Side-chain swaps in a nanobody against a YgjP-like metallopeptidase domain

A lysine at the end of a helix stood out at this site, offering a binder a positive charge, a greasy stem and an accessible backbone. It belonged to a bacterial YgjP-like metallopeptidase domain-containing protein, and the binder was a 117-residue nanobody. All the structures and binding effects here were computed, and none was observed in an experiment.

Target sequence: MRKSKPKTKAALKTLINSWAQEIKVVPKQIRVQEMRNKWASCSTSGWISFSSDLLYKSRKFQDYVIIHELLHLKIPNHGKLFKSMMNAFCPNWERAEIIFNKNSPSNK

Starting nanobody: QVQLQESGGGLVEAGGSLRLSCLGSGLISNFSAVGWFRQAPGKEREFVASIFISDGAANYADSVKGRFTISRDNAKNTVYLQMSSLKPEDTAVYYCAGNLKSGREVWGQGTQVTVSS

A model of the two together, with the target as the first chain:
Amino acid sequence: MRKSKPKTKAALKTLINSWAQEIKVVPKQIRVQEMRNKWASCSTSGWISFSSDLLYKSRKFQDYVIIHELLHLKIPNHGKLFKSMMNAFCPNWERAEIIFNKNSPSNK
Amino acid sequence: QVQLQESGGGLVEAGGSLRLSCLGSGLISNFSAVGWFRQAPGKEREFVASIFISDGAANYADSVKGRFTISRDNAKNTVYLQMSSLKPEDTAVYYCAGNLKSGREVWGQGTQVTVSS
């Protein structure tokens, strides 16, 4: 039905690029790497890193983290515009946000 | 002090067109993004469209894709919403809102759009 969950770093990077195209943002570089204390990070220069631990999370959580971080390339806060665009791309994202805020990657 | 003001609302027959304008009191280049929202009576305010000010890239709600176009004109300090193929369900107060690069949100006062059958 829908695309299956990526199982490799390369497949995850493909998913991230697909979301970047859909949101219409252009990151300068995307990395998937081990990250102990966060799911993703974005530099002011447009470099974005995602934790490889995302490979073990649900597709819904992966989508949330990816969309959330990519959108910050253009919208720097969590105001109503940001939240409304999150709803447009990732319906029912609030559950994933709770997990995102409470958890760090399990493999330190 | 940055403000946004909508104009261009009114009464139009179904199938018709309207163009809404969102004029900034300061430079719209101070915004990272500007969007349009709408609220029908008895309903929650919903996202309609947004534009990233730096590059003009636009995003739309599914309900308006193919019928509405958001654009910006930096020289006129204005963001537009061109609405076509209007339906009675598009009847709402339309709000313009922007996210400043500094992080603050700014909202307009709203303009009424009424689509008659």

Numbering runs straight along each chain, with no antibody scheme. That lysine was target K74, which faced the nanobody's CDR2, as did the neighboring target stretch I23 to V25. CDR3 followed the target's loop from I75 to G79, while nanobody framework residues F37, F47 and W107 lay against the helix bearing target K80, L81, S84 and M85. Every swap was in the nanobody, and each mutant was built from the current lead, initially the starting design, and compared with it.

1. With S54W in CDR2 and G103F in CDR3, predicted binding suffered badly. S54 had hydrogen-bonded to target K74, and G103 had made a backbone hydrogen bond to target N77. The mutant could not be placed on the target with confidence. Large rings may have crowded these polar contacts, though I couldn't tell which swap mattered. The starting design stayed the lead.

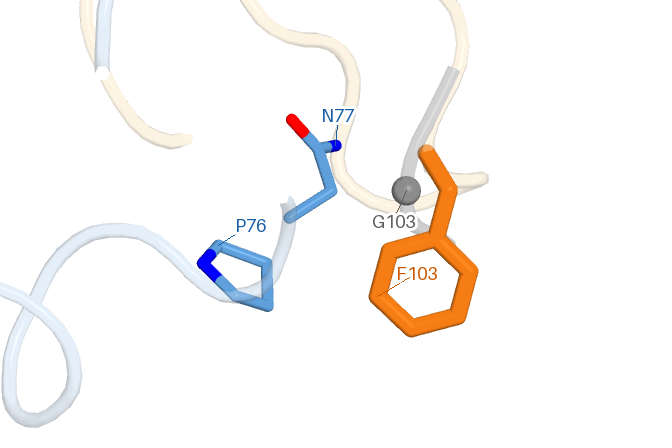
G103F beside target P76 and N77, with the old side chain gray, the new one orange and target residues blue. These views use one predicted model apiece and draw its polar contacts as dashes; the discussion ignores those that don't recur across predictions.

2. Predicted binding after G103T and R104Q, both in CDR3, was on par with the current lead's. T103 kept the backbone bond to target N77 and added contact with target P76, while Q104, like the arginine, only grazed N77. Nanobody N99 lost its bond to N77 but reached target L81. Glycine was evidently not essential at 103, but neither swap was kept.

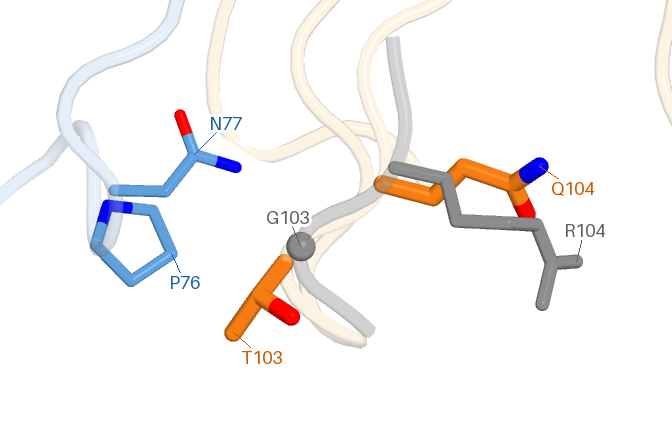
G103T and R104Q with target P76 and N77.

3. In the G35W, F52Y and N99Y mutant, modelled recognition of the target was far poorer than the lead's. G35 in CDR1 had just brushed target L81, F52 in CDR2 had rested on target V25, K74 and M85, and N99 in CDR3 had touched target I75 and bonded to N77. No reliable complex emerged. So much added bulk may not have fitted, and the set was dropped.

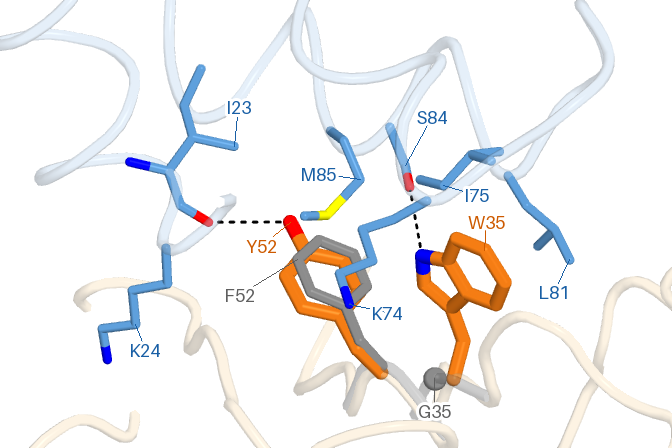
F52Y and G35W with target I23, K24, K74, I75, L81, S84 and M85.

4. Here was my read on A33P, A57L and G103N, one in each CDR: probably a large loss in predicted affinity. The alanines at 33 and 57 had sat against target I75 and K24 respectively, and G103 had bonded to target N77. The mutant had no dependable binding position. Proline might have distorted CDR1, but the other swaps were suspects too, and none went forward.

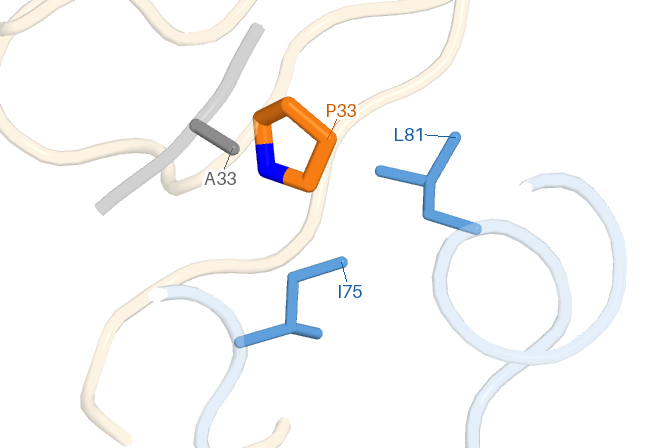
A33P with target I75 and L81.

5. When introduced into CDR2, A58R had essentially no effect on predicted binding. Position 58 hydrogen-bonded to target K24 through its backbone, which arginine did just as alanine had. The new side chain found no partner, and nanobody N59 lost touch with target M85. The lead was unchanged.

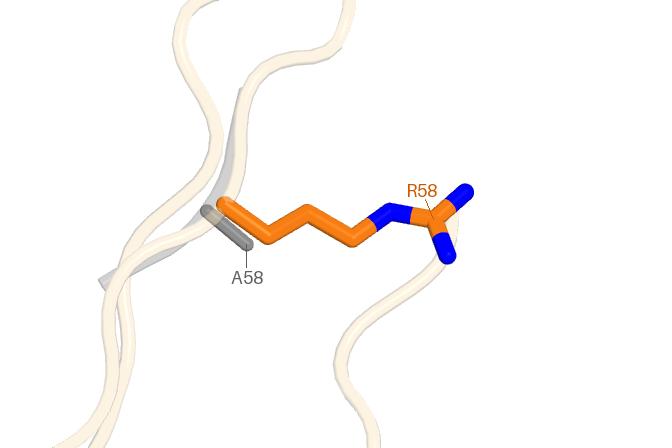
A58R, with no target residue near enough to be drawn.

6. On the matter of F52W in CDR2, predicted binding improved greatly. The tryptophan kept phenylalanine's contacts with target V25, K74 and M85, spread onto K24, L71 and I75, and hydrogen-bonded to the backbone of I23 and K24. Its larger ring system probably filled this mostly greasy hollow better, and its NH offered a donor that phenylalanine lacks. Nanobody N99 also reached target L81. The gain came despite nanobody D55 losing its salt bridge to K74 and N59 losing contact with M85. This became the current lead.

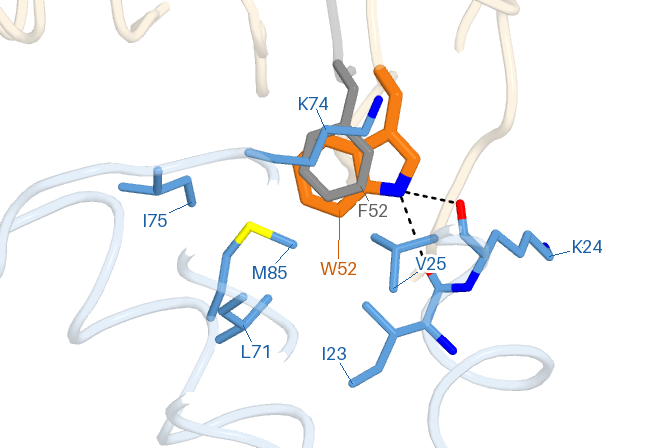
F52W with target I23, K24, V25, L71, K74, I75 and M85.

7. After N99L and E105Q in CDR3, computed binding was much worse than the lead's. N99 had bonded to target N77 and touched L81, while E105 had lain along target G79 and K80, bonding to the backbone of K80 and L81. No trustworthy arrangement was found. Leucine cannot make side-chain hydrogen bonds, and glutamine lacks the charge that suits the start of a helix, so either could have hurt. Both were discarded.

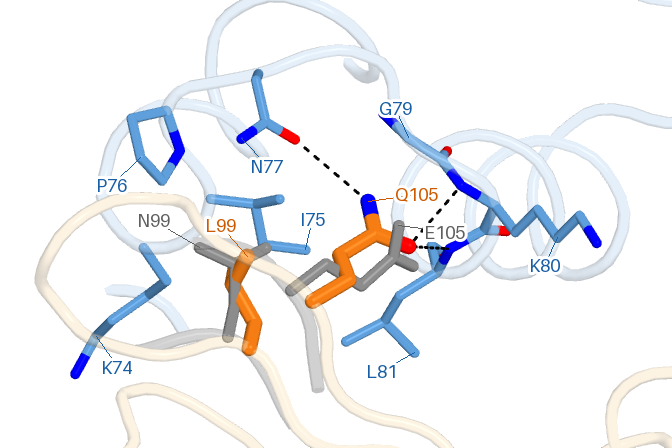
E105Q and N99L with target K74, I75, P76, N77, G79, K80 and L81.

8. In the N99D mutant, predicted recognition fell far below the lead's, and the swap was rejected. The asparagine had sat between target N77 and L81, whereas the aspartate version could not be positioned reliably. The two residues are nearly the same shape, so I suspected the lost amide donor or a charge buried beside leucine. The bond to N77 was probably not the whole story, since mutant 2 had lost it harmlessly.

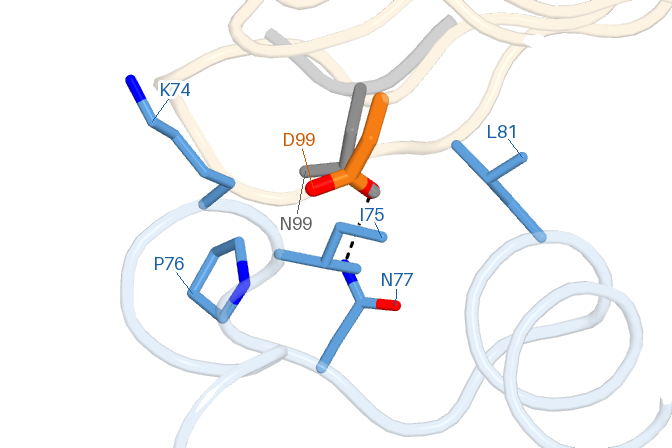
N99D with target K74, I75, P76, N77 and L81.

9. My read on A57W in CDR2 with N99L and E105M in CDR3 was a steep drop in predicted affinity. A57 had touched target K24, and N99 and E105 had bonded to target N77 and the K80 and L81 backbone. The model settled on no convincing complex. As in mutant 7, replacing CDR3's polar groups was a plausible cause, though the bulk at 57 confounded things. The lead stood.

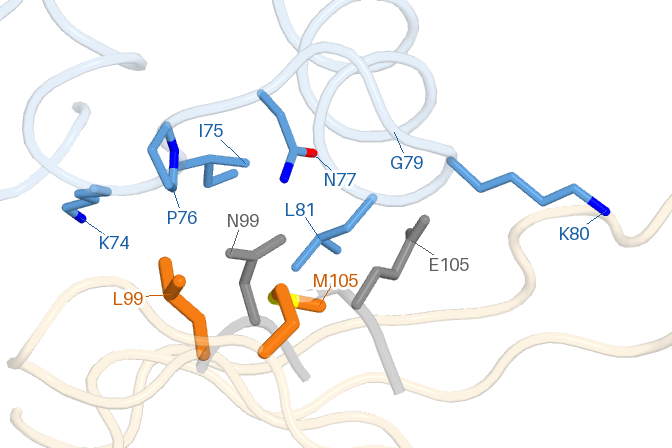
N99L and E105M with target K74, I75, P76, N77, G79, K80 and L81.

10. Introduced together into CDR2, W52F and A58S sharply impaired predicted binding. S58 preserved the backbone bond to target K24, but F52 fell back to touching only target V25, K74 and M85, without tryptophan's hydrogen bonds. Nanobody D55 and N59 recovered their contacts with K74 and M85, while N99 lost target L81. This mirrored mutant 6, pointing to the ring as the likely cause, and W52 stayed.

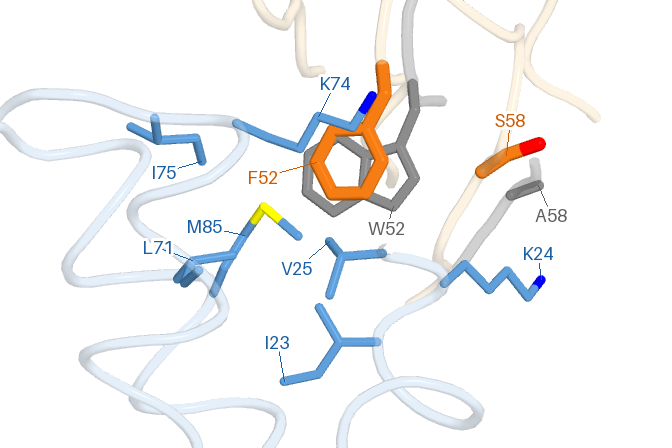
W52F and A58S with target I23, K24, V25, L71, K74, I75 and M85.

11. As for A58R in CDR2 with A97Y at the base of CDR3, predicted binding improved. A97 had made no lasting contact, but the tyrosine lay against target K80 and L81 and hydrogen-bonded to L81's backbone. R58 simply kept the bond to target K24. In the framework, F37 reached K80, F47 traded target A88 for L81, and R45 exchanged a close like-charge encounter with K80 for a backbone hydrogen bond. Nanobody S50 lost target M85. Since A58R alone had been neutral on the starting design, the tyrosine was the likelier contributor. Both swaps entered the lead.

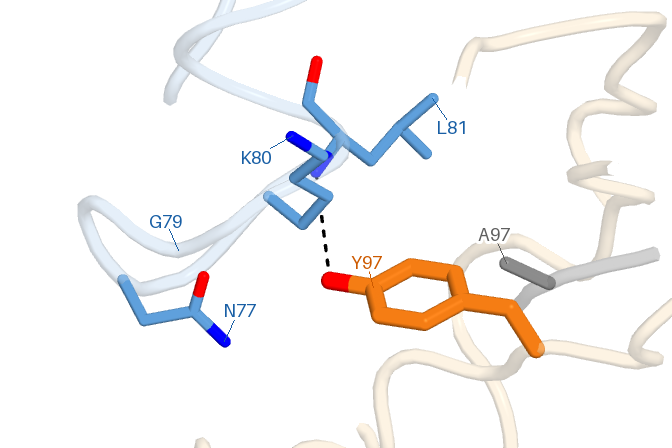
A97Y with target N77, G79, K80 and L81.

12. Predicted binding after V34M in CDR1, plus S54D and R58T in CDR2, was better than the lead's. D54 turned serine's hydrogen bond with target K74 into a salt bridge. T58 held the same backbone bond to target K24, and position 34 had no persistent contact before or after. Charge pairing was an appealing explanation, but removing an arginine near a lysine-rich surface or repacking the nanobody could also have helped. All three were carried forward.

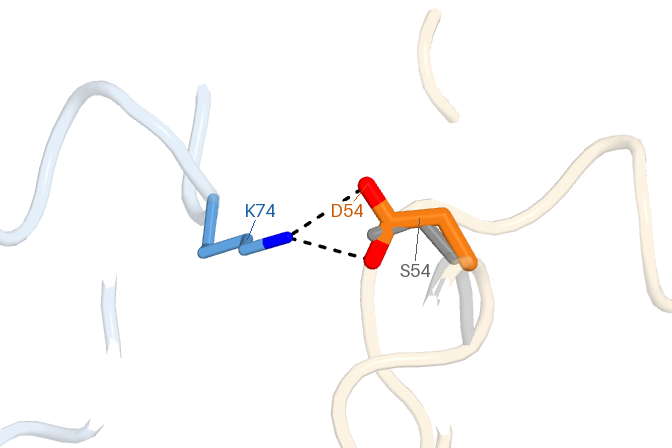
S54D with target K74.

13. In the mutant with D55L in CDR2 and K101R in CDR3, modelled recognition about equalled the lead's. D55, whose salt bridge to target K74 had returned in the lead, gave way to a leucine leaning on that lysine. Position 101 still only skimmed target P76. Nanobody S32 gained nonpolar contact with K74, and W52 with target L71. With D54 still supplying a charge, greasy contact may have been a fair trade. Neither swap was adopted.

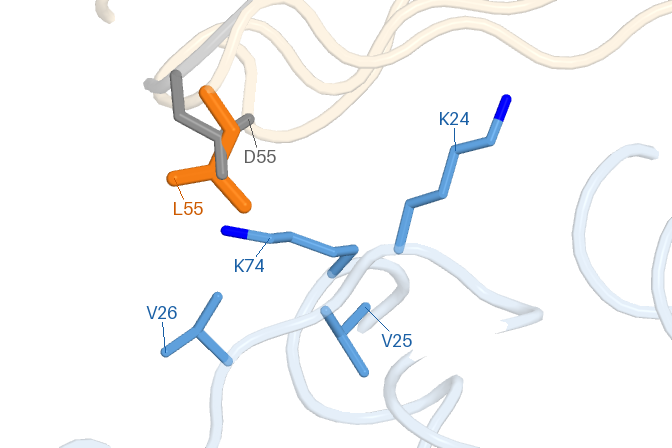
D55L with target K24, V25, V26 and K74.

14. Here was my read on N59V in CDR2: probably a major loss in computed affinity. The valine kept asparagine's contact with target M85 and added K24. Elsewhere, though, nanobody R45 lost its bond to target K80, S50 left L81, and A57 left K24. The local contacts didn't explain the drop, although a branched side chain might have nudged the whole nanobody out of place. N59 was retained.

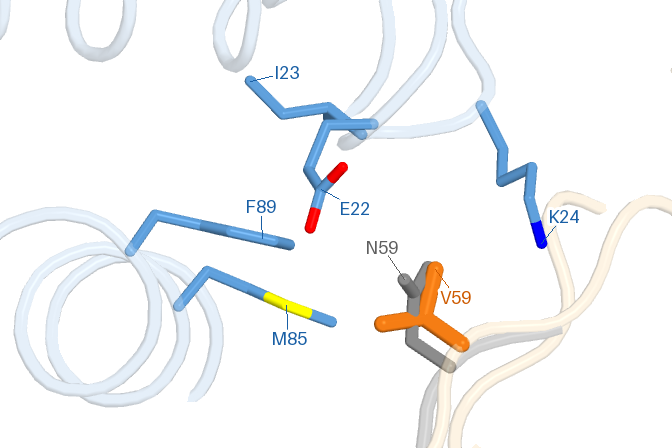
N59V with target E22, I23, K24, M85 and F89.

15. When put into the lead, T58H in CDR2 and E105S in CDR3 severely impaired predicted binding. T58 had bonded to target K24, and E105 had touched target G79 and bonded to K80's backbone. The mutant's placement was too uncertain to read. Position 58 had accepted varied residues, so I suspected the short, uncharged serine, without proof. The pair was dropped.

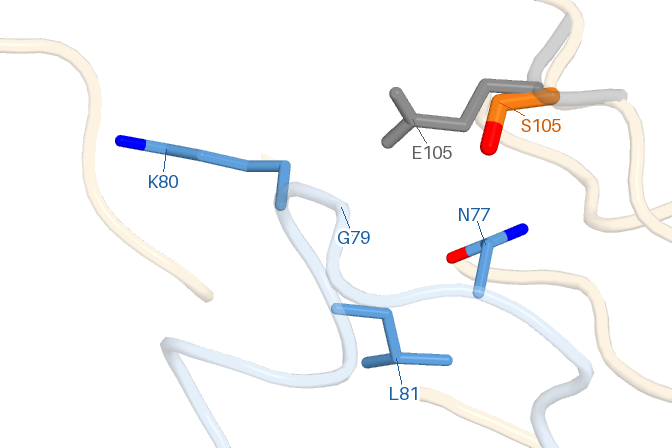
E105S, overlaid on the earlier design's pose, with target N77, G79, K80 and L81.

16. On the matter of L100D, G103S and E105K, all in CDR3, predicted binding suffered heavily. L100 had only brushed target P76, G103 had bonded to N77, and E105 to the K80 backbone. No credible complex came out. A lysine at 105 could have been repelled by target K80, but that swap was not isolated. The lead held.

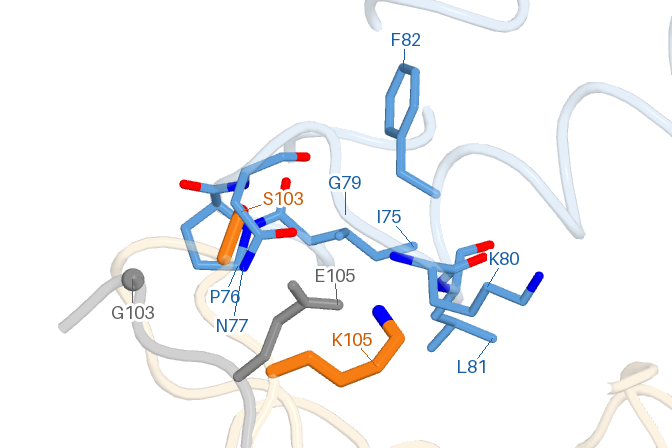
E105K and G103S, overlaid on the earlier design's pose, with target I75, P76, N77, G79, K80, L81 and F82.

17. After S50G and W52H in CDR2 and Y97F in CDR3, expected binding was far worse than the lead's. S50 had touched target L81, W52 had covered K74 and I75 while bonding to I23 and K24, and Y97 had bonded to L81. The mutant found no secure position. Each swap removed something, whether a side chain, ring area or a hydroxyl, so I couldn't apportion blame. None was kept.

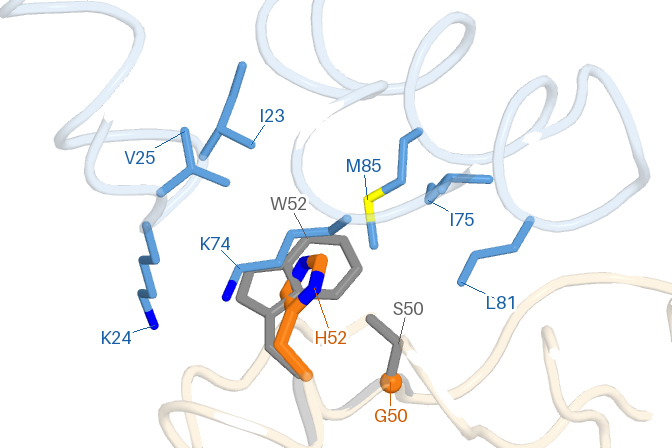
W52H and S50G, overlaid on the earlier design's pose, with target I23, K24, V25, K74, I75, L81 and M85.

18. In the Y97R mutant of CDR3, predicted recognition was much poorer than the lead's. Tyrosine had lain against target K80 and L81 and bonded to the latter's backbone, while the arginine version gave no dependable model of the complex. A positive charge beside K80 and a greasy leucine was probably unwelcome, since even uncharged little alanine had been tolerated here. Y97 remained.

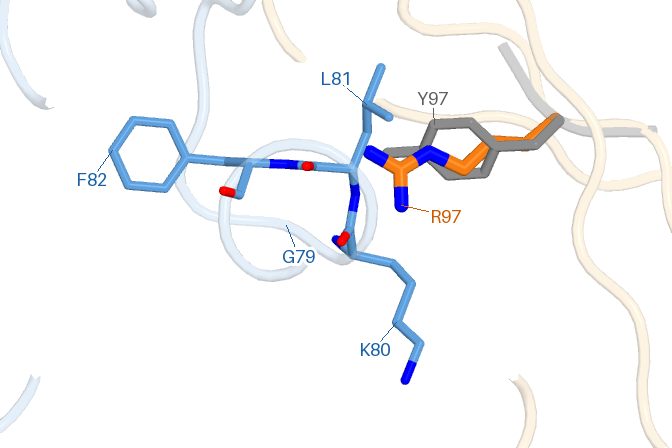
Y97R, overlaid on the earlier design's pose, with target G79, K80, L81 and F82.

19. My read on W52D and A57H in CDR2 was a large fall in predicted affinity. W52 had bridged target I23 and K24 to K74 and I75, and A57 had rested on K24. No confident placement survived. Aspartate would put a small charged group in a greasy hollow, and histidine might have crowded K24. Both were rejected.

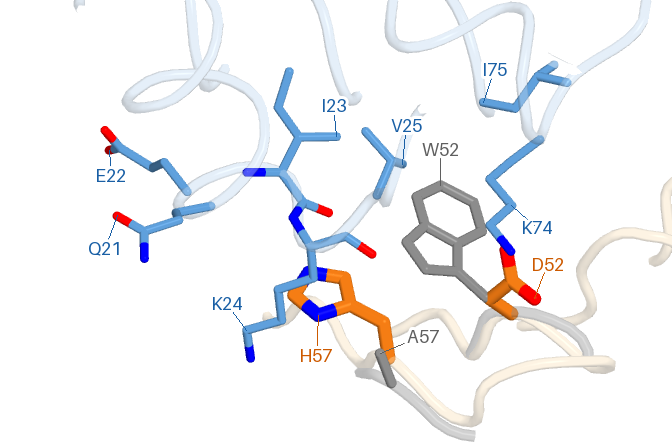
W52D and A57H, overlaid on the earlier design's pose, with target Q21, E22, I23, K24, V25, K74 and I75.

The best design overall was mutant 12, carrying V34M, F52W, S54D, A58T and A97Y relative to the start. Its predicted binding was far better than the starting nanobody's, and its interface was modelled with confidence.

Final nanobody: QVQLQESGGGLVEAGGSLRLSCLGSGLISNFSAMGWFRQAPGKEREFVASIWIDDGATNYADSVKGRFTISRDNAKNTVYLQMSSLKPEDTAVYYCYGNLKSGREVWGQGTQVTVSS

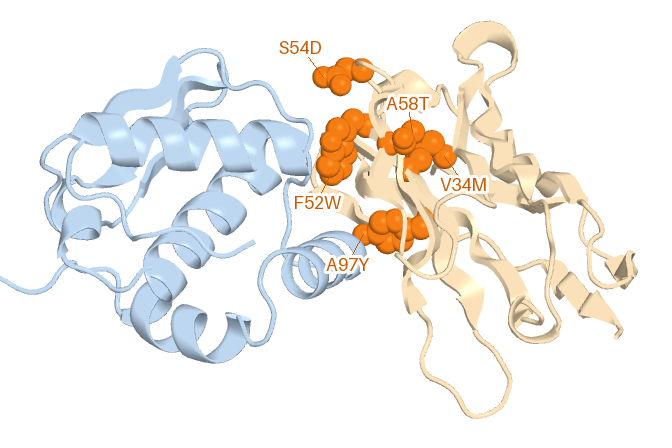
The whole final complex, with the target pale blue, the nanobody pale orange and side chains that differ from the start as orange spheres.

So what did this target want? The predictions most clearly favored tryptophan at nanobody position 52, covering target K74 and I75 while bonding to the I23 and K24 backbone. They also favored tyrosine at 97 against target K80 and L81, and an acid at 54 facing K74, though both arrived with other swaps. Framework F37, F47 and W107 supplied aromatic cover for the target helix, and nanobody positions 55, 58 and 103 allowed some variation.

The predictions favored keeping the nanobody's asparagines at 59 and 99, and probably also E105 and a small residue at 57, which were only changed in combinations. The clearest things to avoid were a smaller side chain at 52, valine at 59, aspartate at 99 and arginine at 97 beside target K80.